Q: The target is the crossover junction endodeoxyribonuclease RuvC from Pseudomonadota: MTFILGIDPGLTRTGWGIISSNGQHISYIKSGTIIPPVVSDISIKLEFLYKSLTEVIQNHEIDECAIEESFVNKNASTSLKLGCARGAILLTLRLAGLEIKEYAAKLVKKTVTGVGNAEKVQVELMVKHLLPKAIVSSADEADALAIAICHSSFQRVKL

The starting minibinder is: DEDEEDDEEFVRFIFRQKSEEETESLYLFFKKKVEKTDKGDKNYKWYLKMYKLFKAELEELRKAQ

A: Every structure and binding outcome discussed here is a computational prediction, not a measurement.

Q: What is the predicted effect of the binder swap D7P on binding?

A: None. Asp7, in the binder's first helix, rests against target Lys110 and Gly114. Proline keeps neither contact, but the binder shifts and its Phe10 reaches target Val112 and Gly114, which may compensate.

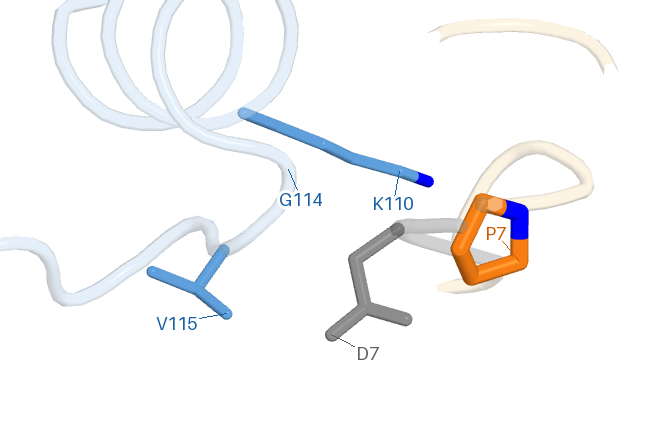
D7P near target Lys110 and Gly114, with the old side chain gray, the new one orange and target residues blue. Here and below, any dashes link polar atoms that lie close in one sampled model; the text counts only contacts that most of the models share.

Q: Is F10H likely to strengthen binding?

A: No, it is predicted to be neutral. Histidine keeps this first-helix position against target Thr111, adds a hydrogen bond to it, and reaches target Ser153 and Phe154. The cost of burying a more polar ring may offset those additions.

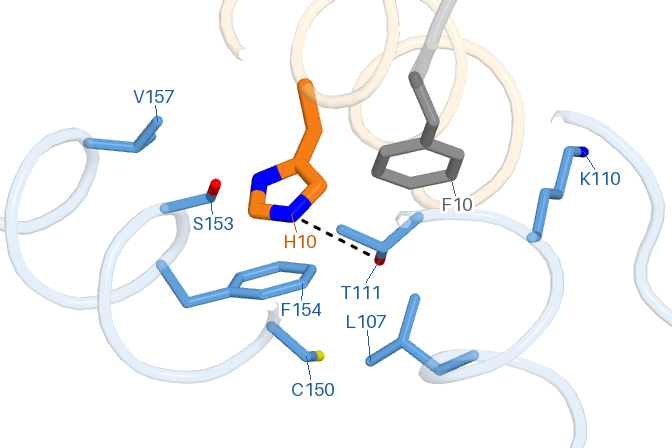
F10H with target Thr111, Ser153 and Phe154.

Q: Could V11L weaken the interaction?

A: Unlikely; predicted binding stays similar. The longer side chain trades target Thr113 for neighboring Gly114, apparently an even exchange.

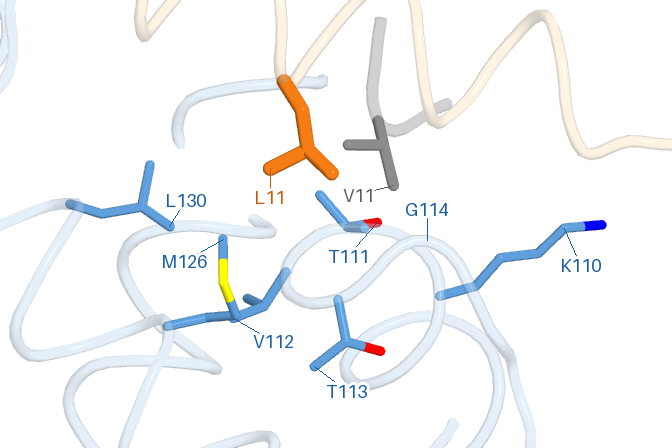
V11L with target Thr113 and Gly114.

Q: What does F13M do to target engagement?

A: No change is predicted. The binder's Phe13 lies against target Arg156, whereas the flexible methionine settles against target Thr111.

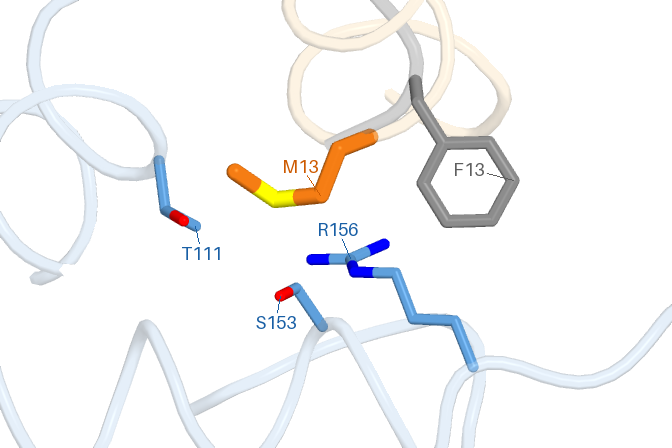
F13M with target Thr111, Ser153 and Arg156.

Q: And the expected effect of F13L?

A: None. Leucine finds a nonpolar partner in target Val157 instead of Arg156, while binder Lys18 loses its hydrogen bond to the target. The aromatic ring seems dispensable here.

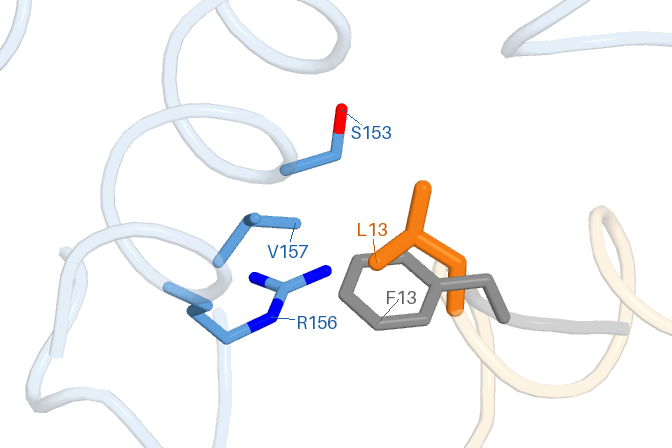
F13L with target Ser153, Arg156 and Val157.

Q: Is D7E likely to tighten binding?

A: No, the prediction is neutral. The longer glutamate forms a salt bridge with target Lys110 but leaves target Gly114. Exposed charge pairs often add little, since water already accommodates both partners.

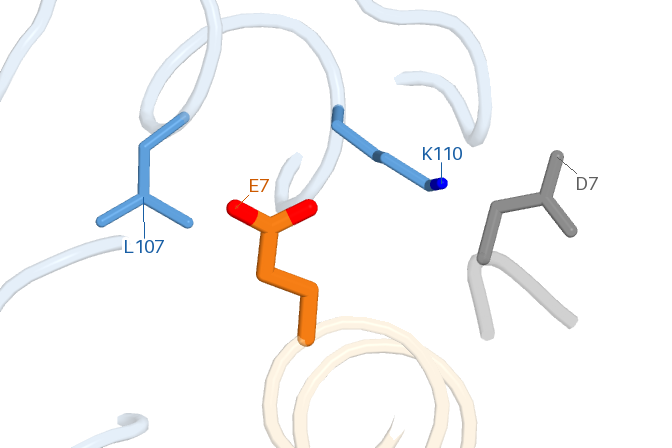
D7E with target Leu107 and Lys110, the old binder overlaid on the new pose.

Q: Could E5D/F54W weaken the interaction?

A: Unlikely; it is expected to stay similar. Neither acid holds a target contact at binder loop position 5. In the third helix, Phe54 touches target Met126 and the bulkier tryptophan does not. Some other contacts go too, while binder Glu22 gains a hydrogen bond to target His25.

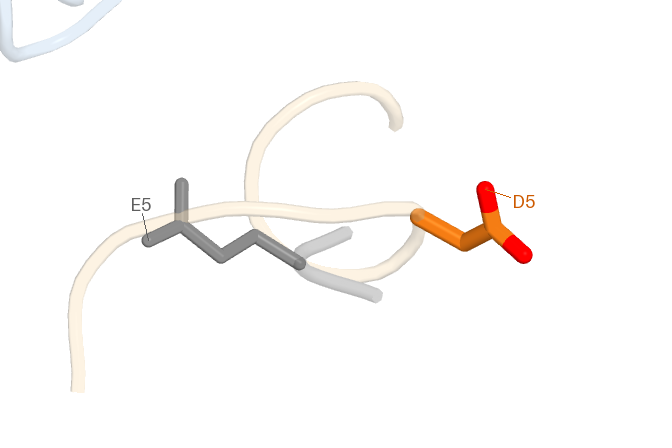
E5D, the old binder overlaid on the new pose, with no target residue near enough to draw.

Q: What is the outlook for engagement with F15W?

A: No change is predicted. Tryptophan meets the same nonpolar target residues as the binder's Phe15, Met126 and Leu130, so the larger ring fits without finding a new partner.

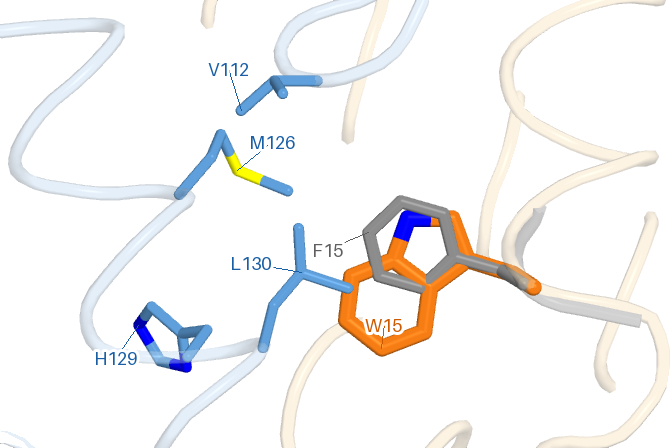
F15W with target Met126 and Leu130.

Q: What is the computed consequence of K18E?

A: None. Lys18, in the loop after the binder's first helix, touches target Leu130 and hydrogen bonds to its backbone. The glutamate variant's placement is too uncertain for contacts to explain the result. The starting design remains the current lead.

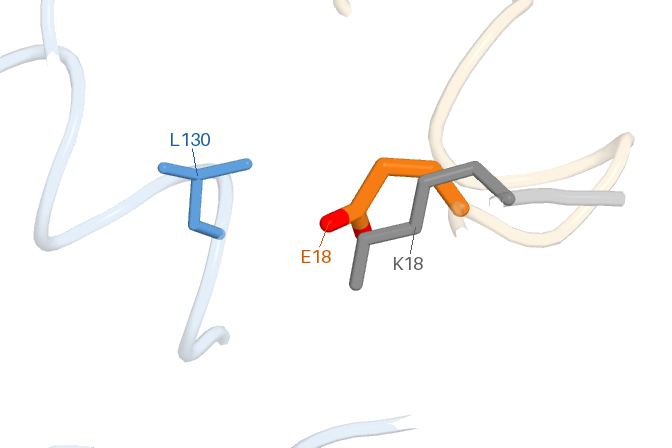
K18E with target Leu130.

Q: Is Q17L likely to strengthen binding?

A: Yes, stronger binding is predicted, and this variant becomes the current lead. Gln17, at the end of the first helix, touches target Gln24. With leucine the binder repositions, and this residue lies against target Arg156 and Val157, its backbone hydrogen bonding to Arg156. A nonpolar side chain may suit that surface well enough to outweigh the contacts binder Phe15 and Lys18 lose with target Leu130.

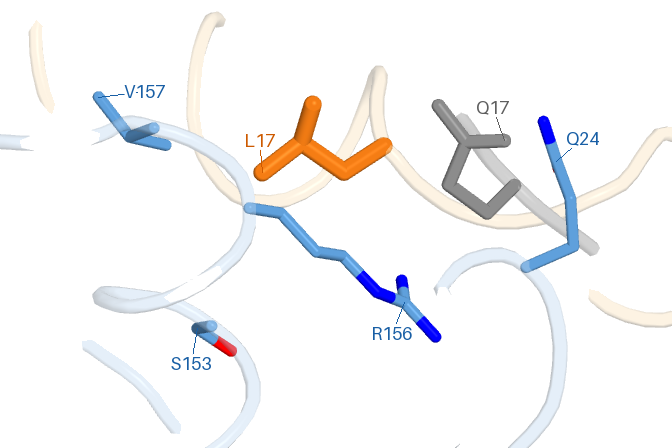
Q17L with target Gln24, Arg156 and Val157.

Q: Could N43Y weaken the interaction?

A: Unlikely; it is predicted to strengthen it, and the swap joins the current lead. Asn43, in the binder's third helix, hydrogen bonds to target Gln122. Tyrosine bonds to target Glu119 instead and lies along Glu119, Val121 and Gln122. Its advantage is probably a broad ring for packing combined with a polar tip.

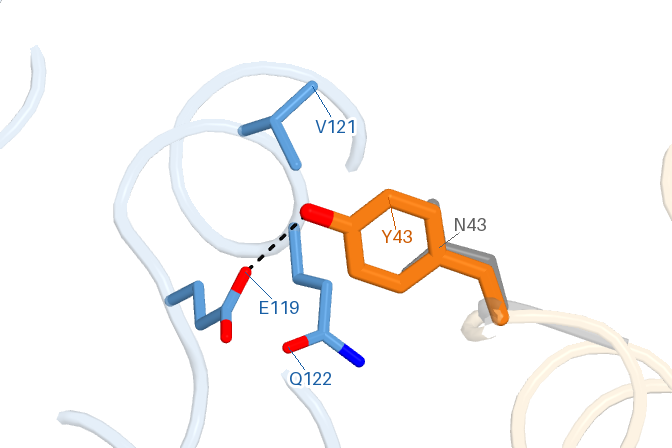
N43Y with target Glu119, Val121 and Gln122.

Q: What should F13Y do to engagement?

A: No change is expected. In the current lead, Phe13 has no lasting target contact. Tyrosine reaches target Phe154, but that aromatic pairing brings no evident benefit.

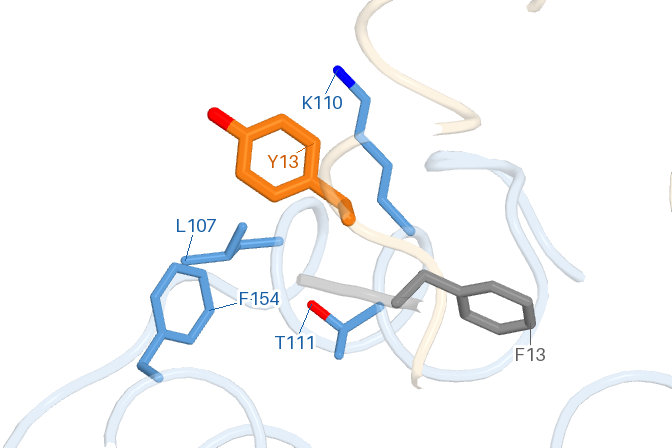
F13Y with target Thr111 and Phe154, the old binder overlaid on the new pose.

Q: Which word describes the predicted effect of V11L/K18L?

A: Improvement. Both swaps enter the current lead. Lys18 by now only grazes target Gln24, whereas leucine makes a nonpolar contact with target Leu130. Binder Phe13 and Leu17 also gain target Phe154 and Ser153, respectively. Position 11 has no stable contact before or after, which points toward Leu18, but no variant tests K18L alone.

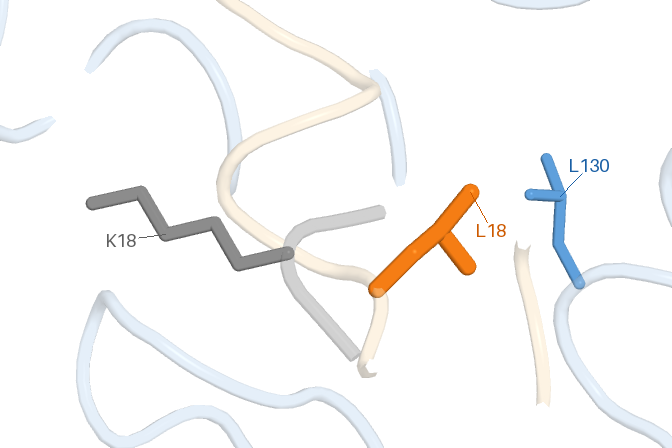
K18L with target Leu130, the old binder overlaid on the new pose.

Q: Is D7G likely to strengthen binding?

A: Yes, the prediction improves, and the current lead takes on Gly7. The salt bridge from Asp7 to target Lys110 gives way to a hydrogen bond between the backbones of Gly7 and target Gly114, which binder Leu11 now touches too. Having no side chain may let the helix approach this target loop more closely. Proline and glutamate, both neutral in the starting design, offer no such room.

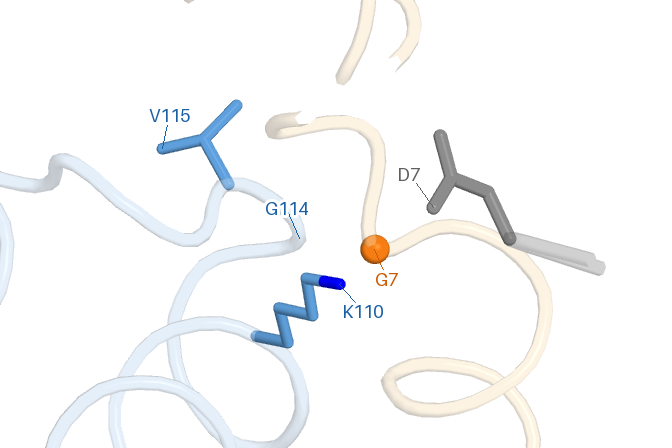
D7G with target Lys110, Gly114 and Val115.

Q: Could F13M weaken the interaction in this setting?

A: Unlikely; modelled binding stays similar. Methionine preserves the contact with target Phe154 and adds Ser153, while binder Arg16 loses touch with target Arg156.

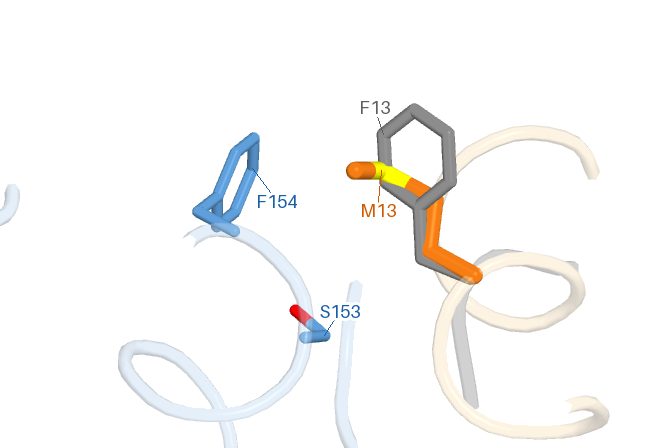
F13M with target Ser153 and Phe154.

Q: What is the prediction for engagement with I14T/K33Y?

A: Weaker engagement is predicted, so neither swap is kept. Ile14, in the first helix, nestles against target Thr111 and Leu130. Threonine retains Leu130 and hydrogen bonds to target Ser153 and the Thr111 backbone, but both it and binder Phe10 lose their packing against Thr111. Position 33, in the second helix, has no consistent contact either way. Lost nonpolar packing is the likelier cause, though the swaps are not tested separately.

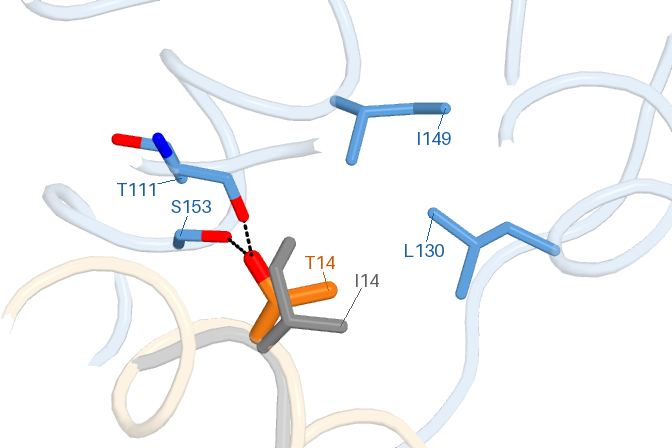
I14T with target Thr111, Leu130 and Ser153.

Q: What effect is expected from D3E?

A: None. This loop position near the binder's start keeps its negative charge and holds no target contact with either side chain.

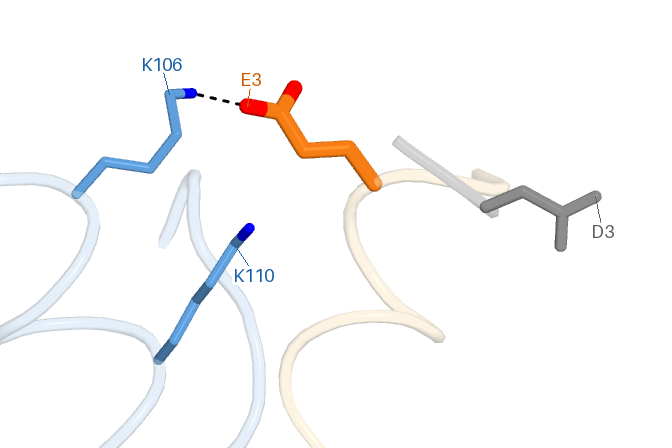
D3E with target Lys106 and Lys110.

Q: Is L26V likely to strengthen binding?

A: No, it is computed to be neutral. Leu26, in the second helix, leans on target His129, which the shorter valine only brushes. That contact appears to tolerate some loosening.

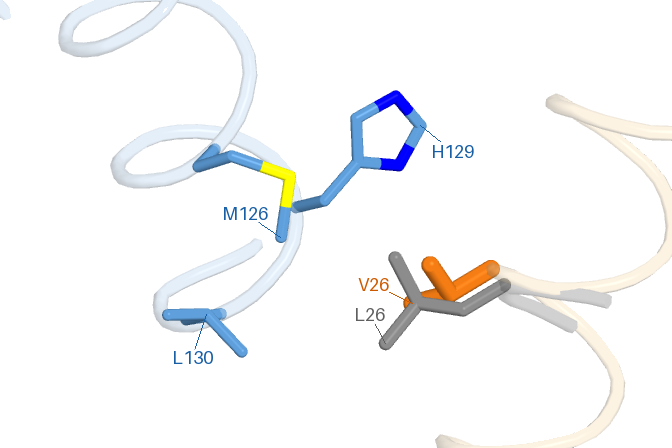
L26V with target Met126, His129 and Leu130.

Q: Could F13Y weaken the current lead's interaction?

A: Unlikely; predicted binding holds level, and Phe13 stays. Either ring sits against target Phe154, and the added hydroxyl finds no hydrogen bond on the target.

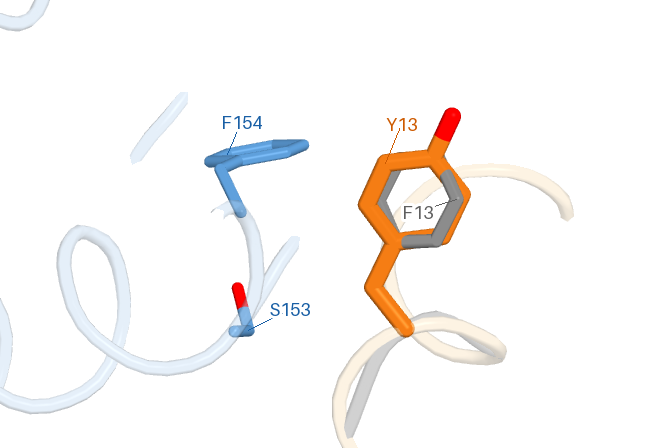
F13Y with target Ser153 and Phe154.

Q: Which design comes out best overall?

A: The one carrying D7G/V11L/Q17L/K18L/N43Y, which is predicted to bind far better than the start and has a confidently modelled interface. Its sequence is: DEDEEDGEEFLRFIFRLLSEEETESLYLFFKKKVEKTDKGDKYYKWYLKMYKLFKAELEELRKAQ

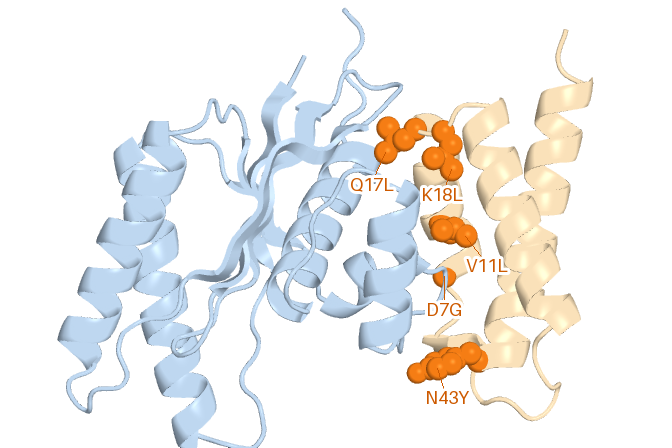
The final complex, with the target pale blue, the binder pale orange and side chains that differ from the start as orange spheres.

Q: What does this target want from a binder?

A: The predictions favor nonpolar side chains along the binder's first helix and the following loop: Phe10 and Ile14 against target Thr111, Ile14 and Leu18 against target Leu130, and Leu17 among target Ile26, Ser152 and Ser153. They also favor glycine at position 7, bonding backbone to backbone with target Gly114, and tyrosine at 43, combining packing with a hydrogen bond to target Glu119.

In the model, binder Phe29, Phe30, Trp46, Met50 and Phe54 cover the target's Leu125 and Met126 patch, while binder Glu5 and Lys42 pair with target Lys106 and Glu119. Most of these positions are never varied, so their importance is inferred from contacts.

The predictions give no reward for larger rings at 15 or 54, or for the alternatives tried at 13. They caution against trading nonpolar bulk at 14 for hydrogen bonds, although that evidence comes from a paired swap.